# Side-Chain Requirements for a Minibinder Against a Barstar-Domain Protein

The target is a Burkholderiaceae protein containing a barstar (barnase inhibitor) domain, and the sequence used here may represent only one domain of it.

Target sequence: MDDIRVIKDRAALDGTAYVELMGGPYARTCWNAGSLFFDEEVFGLLEAAIARQIPDYDHYAFNAVGMADWLAIVAELADTGRRLGNAAQRTDALDRLGFIFSGSRQAFVARLDASCAALAGVIAEVDAWTRDVRLRHDQVTILGM

Starting binder sequence: SEEEKEELYIEIKNKQFEILEFLHENPGNKSKAYEMAKDIVLELKIMKGNTKSIEAIEALDQLIKDMYKVIKYIQQ

Structure prediction before any mutation:
């Protein structure tokens, strides 16, 4: 499993197999300024929450998400992050992640405390990014694989 | 160079999006989407055969691998 982190520097990307989270509508460009980048399996940790709010979410497509829906997704992710930090709630929180990639759960739990802390960090970065983006945009776009 | 590698990655990512956008607009025409993807793989293999730079070869191998992920999606 790739390191659980957000990538902000596009010069650090190797190849094209990354998910890009950008502010605003898709404008037929990739690797946009101000975007967040994720390894595919790392973004997969967020996708169950996204899919619950956006039933037609497609990992291999451009997904336009209105800010109201995006804020609901971020709120669910933040709740999941808090539950992962609480030993009594952790098992339920792990089940809610969904682990959409084969072997992802096993890799995640192999270093459980570190993985939970790293994912909570990713969620916090997404939340902070969202607070900034919503000042200028009424939607986000998830540029898939 | 690092800048040339990044520019190539962006170029290929944009071509991947063109294929996926085409398939979204034309969901029944998988054979054309597959042809577009195979043409890109061929171009990458030609570029790989024309260079001795280890850095370039590694970048092109990564891009070819990434293109086969797109091809797999098309064939679903």

The site consists mostly of loops. It includes target residues R10, A11 and L13 to Y18, a segment between Y26 and W31, the acidic E40 and D58, the stretch Y60 to F62, and the chain end, L143 to M145. The binder, a helical protein of 76 residues, meets this surface with helices 1 and 3.

All structures here are predicted, and binding outcomes are computed from them rather than measured. Each design is made from, and compared with, the current lead, initially the starting binder.

## 1. E21D and D66K

For the E21D/D66K variant, predicted binding affinity declines sharply. In the current lead, E21 on helix 1 forms a salt bridge with target R28, and D66 on helix 3 hydrogen-bonds to target T16. The variant cannot be placed reliably on the target. Shortening one acid and reversing the charge of the other plausibly disturbs both interactions. Neither mutation is kept.

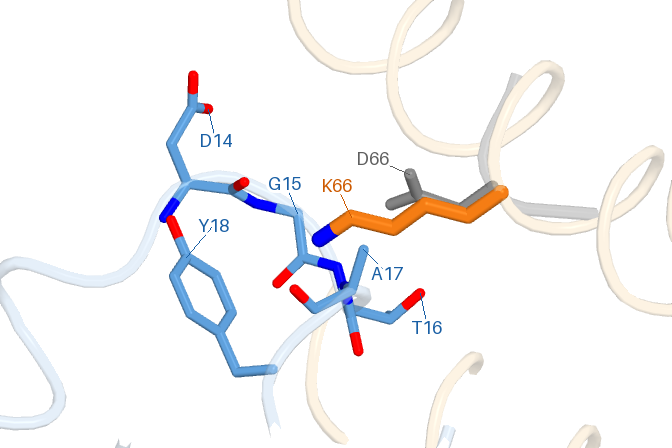
D66K, overlaid on the starting pose, near target D14 to Y18, with the old side chain gray, the new one orange and target residues blue. Each close-up shows one of several predicted models, with close polar atoms joined by dashes; only those that persist from model to model count as bonds in the text.

## 2. E6L and L20F

E6L with L20F is predicted to render the binder far more potent at binding the target. On helix 1, L6 gives up a salt bridge with target R10 but still rests against it, and now reaches W31. F20 settles against target Y60 and M145, which leucine only grazes. Binder F17 also gains target A61, and binder E21 a hydrogen bond to target Y26. Fuller nonpolar contact probably explains the gain, though neither mutation is tested alone. This design becomes the current lead.

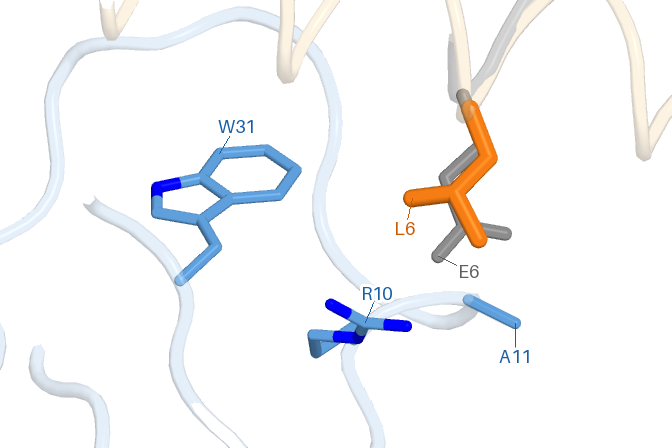
E6L beside target R10, A11 and W31.

## 3. Y9Q and F17W

Against the current lead, Y9Q with F17W is predicted to yield a much poorer binder. Q9 trades tyrosine's hydrogen bond to target D14 for bonds to the backbone of L13 and G15. Further along helix 1, W17 loses target Y26, C30 and G144, suggesting that the larger ring fits less well than phenylalanine. Both mutations are discarded.

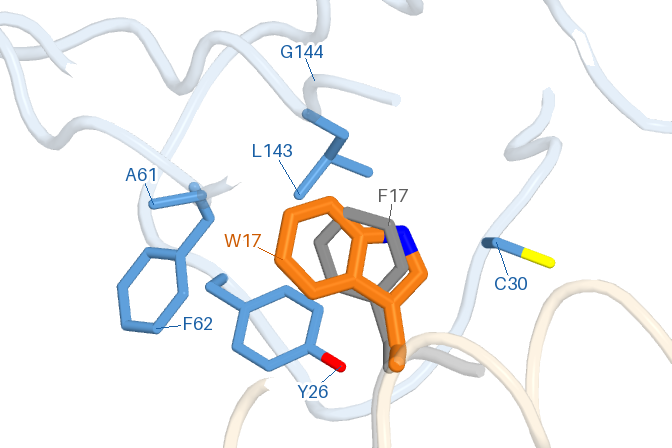
F17W among target Y26, C30, A61, F62, L143 and G144.

## 4. M47K and L63A

For the M47K/L63A variant, predicted affinity improves. Binder position 47, on helix 2, has no persistent target contact before or after, and position 63, on helix 3, only brushes the target loop around T16. Elsewhere, binder Y9 and Q16 gain hydrogen bonds to the target backbone at G15 and M145, respectively, while binder Q16 and D66 lose bonds to target T16. The benefit may be indirect, arising from how the helices sit. This design becomes the current lead.

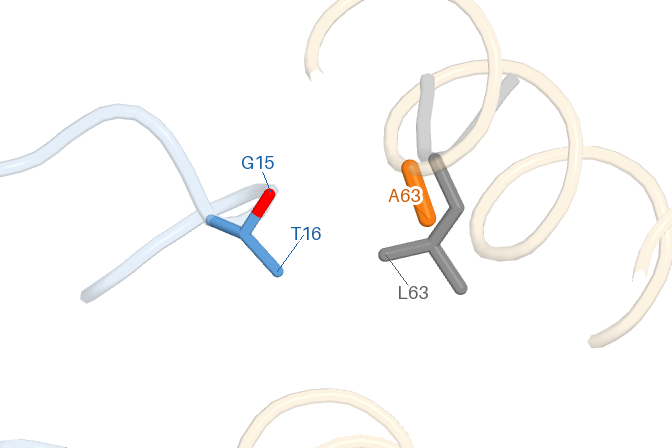
L63A beside target G15 and T16.

## 5. Y9S and E21Q

Y9S with E21Q renders the binder far less potent in the predictions. Y9 lies across target D14 to T16 and W31, with hydrogen bonds to D14 and G15, whereas serine scarcely reaches this surface. The neutral Q21 loses the salt bridge with target R28 and the hydrogen bond to Y26. Either loss could be costly, and the current lead stands.

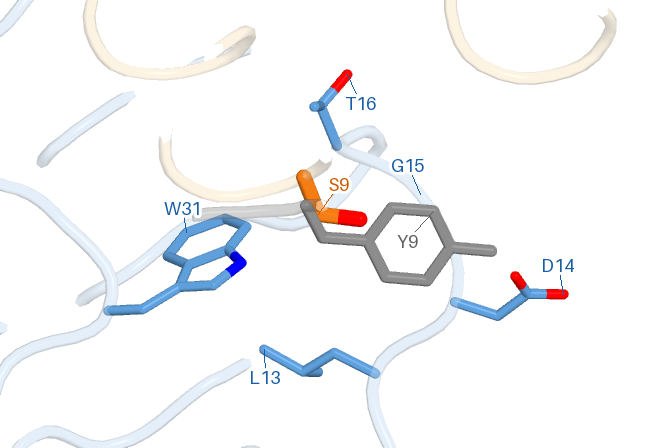
Y9S beside target L13 to T16 and W31.

## 6. E2H and Y9R

Relative to the current lead, E2H with Y9R is expected to give a much weaker binder. H2, near the start of helix 1, gains a hydrogen bond to the backbone of target A11. R9 forms a salt bridge with target D14 but loses contact with T16 and the bond to G15. Charge pairing seems insufficient to replace the fit of the tyrosine ring, although H2 may contribute. The design is set aside.

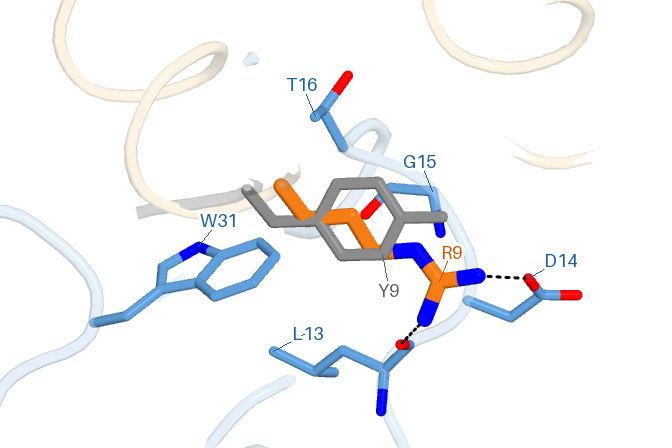
Y9R beside target L13 to T16 and W31.

## 7. F17M and H24R

For the F17M/H24R variant, computed affinity declines. M17 retains target Y26, C30 and F62 but loses A61, L143 and G144. R24, also on helix 1, stays against target F62 and adds a hydrogen bond to its backbone. Flexible methionine may be only a partial substitute for a flat, rigid ring. Neither mutation is carried forward.

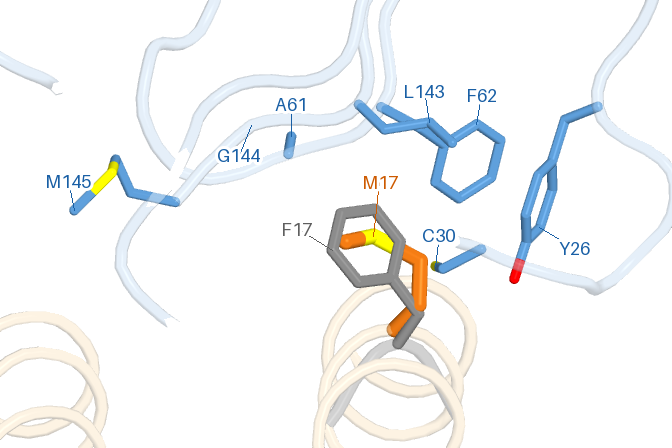
F17M among target Y26, C30, A61, F62 and L143 to M145.

## 8. Q16S and Y73F

Q16S with Y73F is predicted to make the binder much less potent. The short S16 loses glutamine's hydrogen bond to the backbone of target M145. On helix 3, F73 still lies against target Y60 but lacks the hydroxyl that bonds to D58. Binder E21 also loses target Y26. This design cannot separate the costs of these losses, and it is dropped.

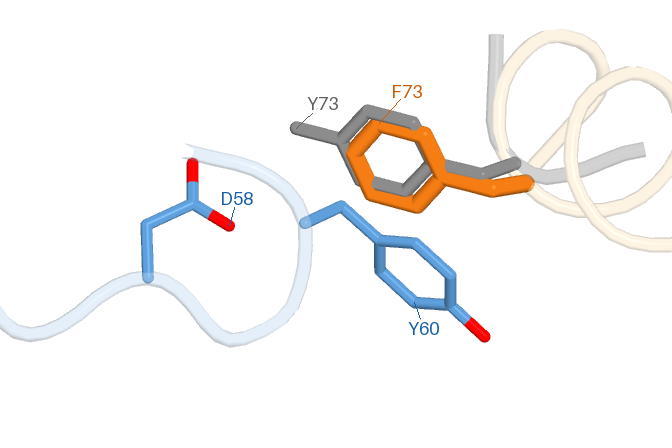
Y73F beside target D58 and Y60.

## 9. E2A and K69V

Against the current lead, E2A with K69V is predicted to leave a far poorer binder. E2 only skims target A11, so alanine removes little direct contact. K69 on helix 3, however, forms a salt bridge with target E40 that the short, uncharged valine cannot make. That loss is the likelier cause, and the current lead is retained.

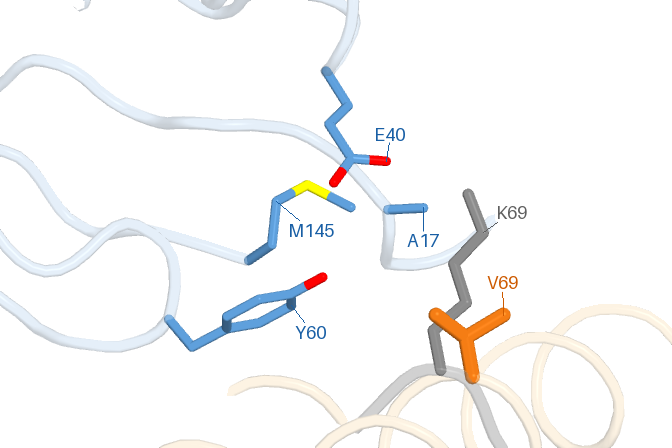
K69V near target A17, E40, Y60 and M145.

## 10. F17Y and F20G

For the F17Y/F20G variant, modelled affinity falls steeply. Y17 hydrogen-bonds to the backbone of target L143 and G144 but loses Y26, A61 and F62. G20 has no side chain to cover target Y60, A61 and M145, and glycine also tends to destabilize helices. The new polar bonds apparently cannot offset the lost packing. Both mutations are discarded.

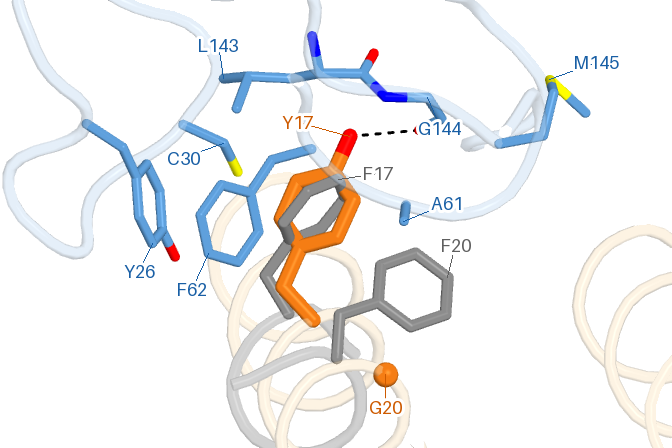
F17Y and F20G near target Y26, C30, A61, F62 and L143 to M145.

## 11. F17M and K69V

F17M with K69V is computed to render the binder far less potent. Here M17 reaches the same target residues as phenylalanine, while V69 again forfeits the salt bridge with target E40. Both designs containing K69V suffer heavily, which supports a role for that charge pair without isolating it. The current lead is unchanged.

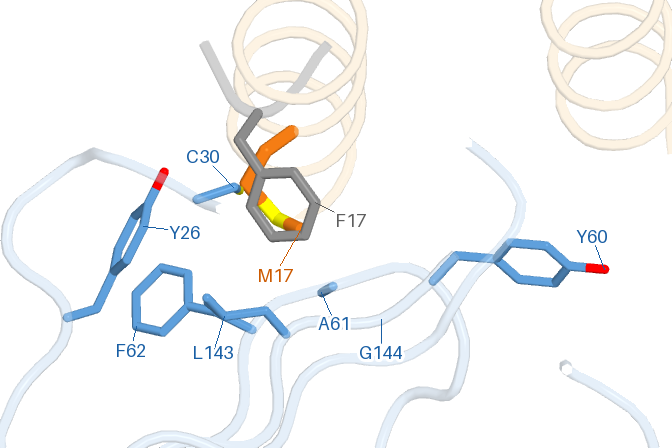
F17M among target Y26, C30, Y60 to F62, L143 and G144.

## 12. N14Y and Y73R

Compared with the current lead, N14Y with Y73R is predicted to produce a much poorer binder. On helix 1, Y14 rests against target T29 and C30 but loses asparagine's hydrogen bond to the C30 backbone. R73 keeps contact with target Y60 yet forms no salt bridge with D58. Binder K13 also loses bonds to target Y18 and G144, perhaps because its bulky new neighbour shifts the helix. Neither mutation is kept.

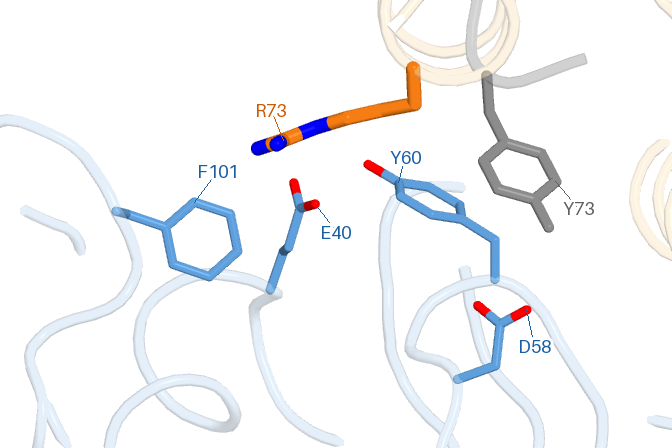
Y73R near target E40, D58, Y60 and F101.

## 13. Y9R and K13I

For the Y9R/K13I variant, predicted affinity drops greatly. In the current lead, K13 hydrogen-bonds to the target backbone at T16, Y18 and G144, linking a loop to the chain end. Isoleucine's side chain cannot donate such bonds, and Y9R removes the nearby ring. No dependable bound arrangement emerges, so this explanation rests on the old contacts. The design is dropped.

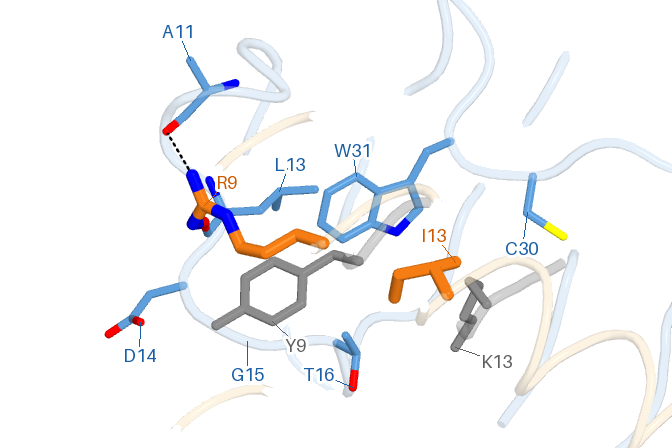
Y9R and K13I near target A11, L13 to T16, C30 and W31.

## 14. E2W and F20I

E2W with F20I is expected to render the binder much less potent. W2 gains contact with target A11, while I20 keeps target Y60 and A61 but loses M145. Binder F17 also loses target Y26 and A61. A branched aliphatic side chain may lack the reach of the ring at position 20, though W2 could share responsibility. The current lead stands.

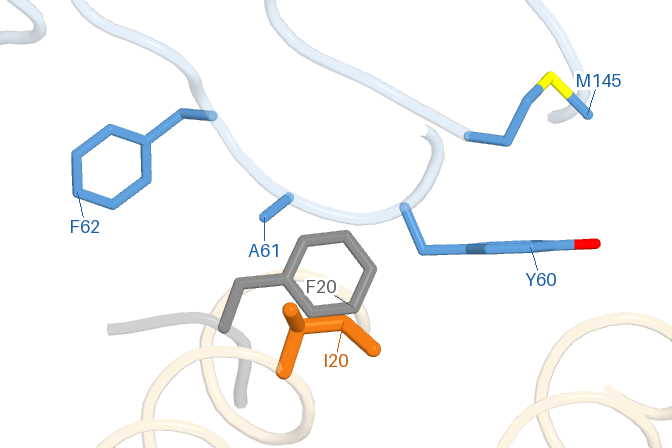
F20I beside target Y60, A61, F62 and M145.

## 15. I10S and F17R

Against the current lead, I10S with F17R is predicted to give a far weaker binder. S10 exchanges isoleucine's contact with target W31 for a hydrogen bond to the backbone of C30. Of the target residues surrounding phenylalanine, only F62 stays in contact with binder R17. A charged group is probably ill suited to this largely nonpolar pocket. Both mutations are discarded.

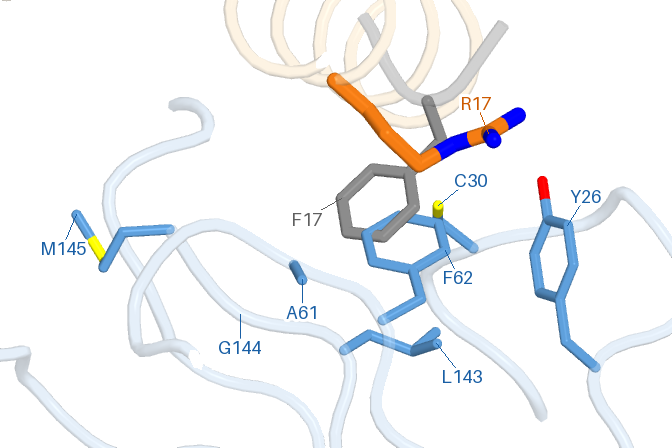
F17R among target Y26, C30, A61, F62 and L143 to M145.

## 16. E2D and F17W

For the E2D/F17W variant, computed affinity declines sharply. D2 makes no lasting target contact, and W17 keeps most of the pocket but loses target Y26. Binder F20 and E21 also lose packing against target A61 and R28, respectively. Tryptophan may crowd its neighbours, although these modest changes do not fully explain so large a decline. Neither mutation is kept.

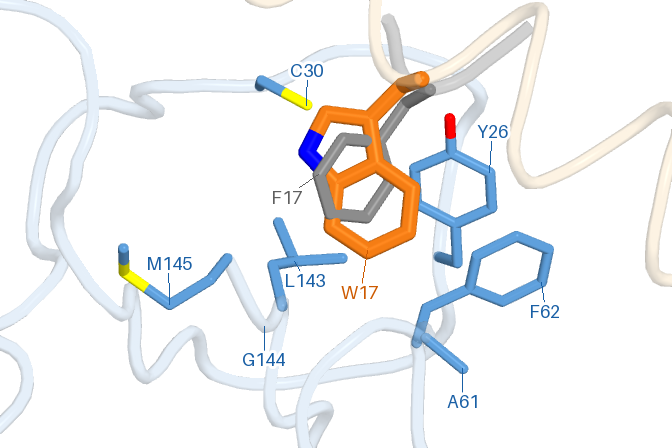
F17W among target Y26, C30, A61, F62 and L143 to M145.

## 17. I10V and Y73W

I10V with Y73W is predicted to leave the binder about as potent as before. V10 preserves the contact with target W31, and W73 remains against target Y60 despite losing the hydrogen bond to D58. That bond therefore appears dispensable when a large ring is present, which hints that Q16S matters in design 8. With no clear gain, the current lead is retained.

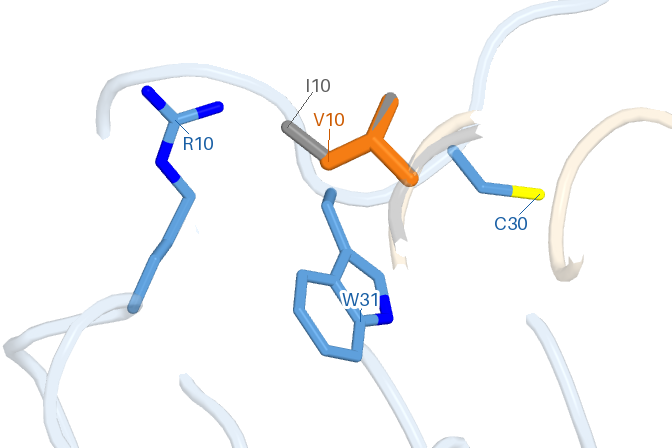
I10V near target R10, C30 and W31.

## 18. F17D and Y73K

Relative to the current lead, F17D with Y73K is predicted to yield a much poorer binder. D17 contacts only target F62. K73 stays against target Y60 and bonds to the backbone of M145 instead of to D58, while binder K13 loses bonds to target T16 and Y18. Placing a small acid in the nonpolar pocket is probably the main cost. The design is set aside.

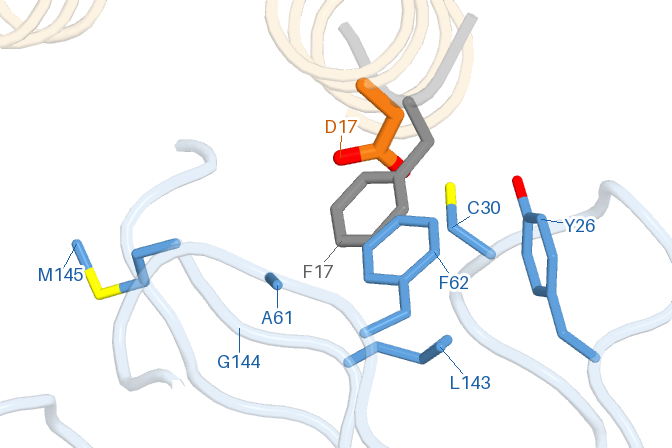
F17D among target Y26, C30, A61, F62 and L143 to M145.

## The final design and what the target favors

The best design overall is design 4, which carries E6L, L20F, M47K and L63A. Its interface is modelled with confidence, and it is predicted to bind far better than the starting binder.

Final sequence: SEEEKLELYIEIKNKQFEIFEFLHENPGNKSKAYEMAKDIVLELKIKKGNTKSIEAIEALDQAIKDMYKVIKYIQQ

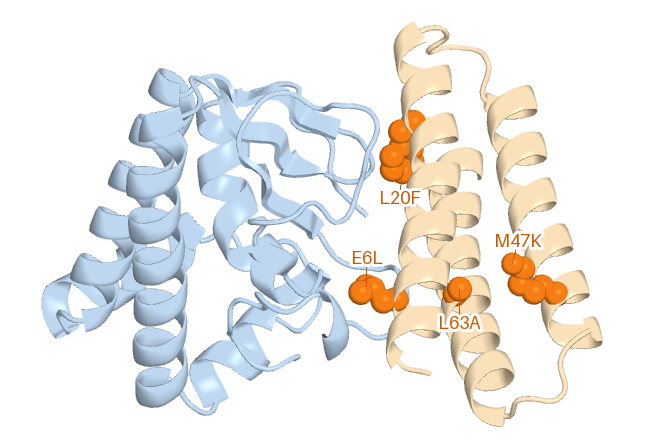
The final complex, with the target pale blue, the binder pale orange and the side chains that differ from the start as orange spheres.

The predictions favor an interface carried mainly by helix 1, with phenylalanine at binder position 17, in the pocket lined by target Y26, C30, A61, F62, L143 and G144, and at position 20, against target Y60 and M145. Binder Y9 covers the target loop around D14, while aliphatic residues at positions 6 and 10 meet target W31.

Around this packing, the favored polar groups are binder K13, N14 and Q16, which bond to the target backbone, and binder E21, which pairs with target R28. Helix 3 contributes D66 for the target backbone at T16 and A17, K69 for target E40, and tyrosine or tryptophan at position 73 for target Y60. Binder K47 and A63 are favored together despite little direct contact.

Because the mutations come in pairs, these individual assignments remain inferences. The predictions nevertheless argue against charge or extra bulk at binder position 17, against removing the rings at 9, 20 and 73, and against neutralizing E21 or K69. They favor preserving close aromatic packing over exchanging it for new hydrogen bonds or salt bridges.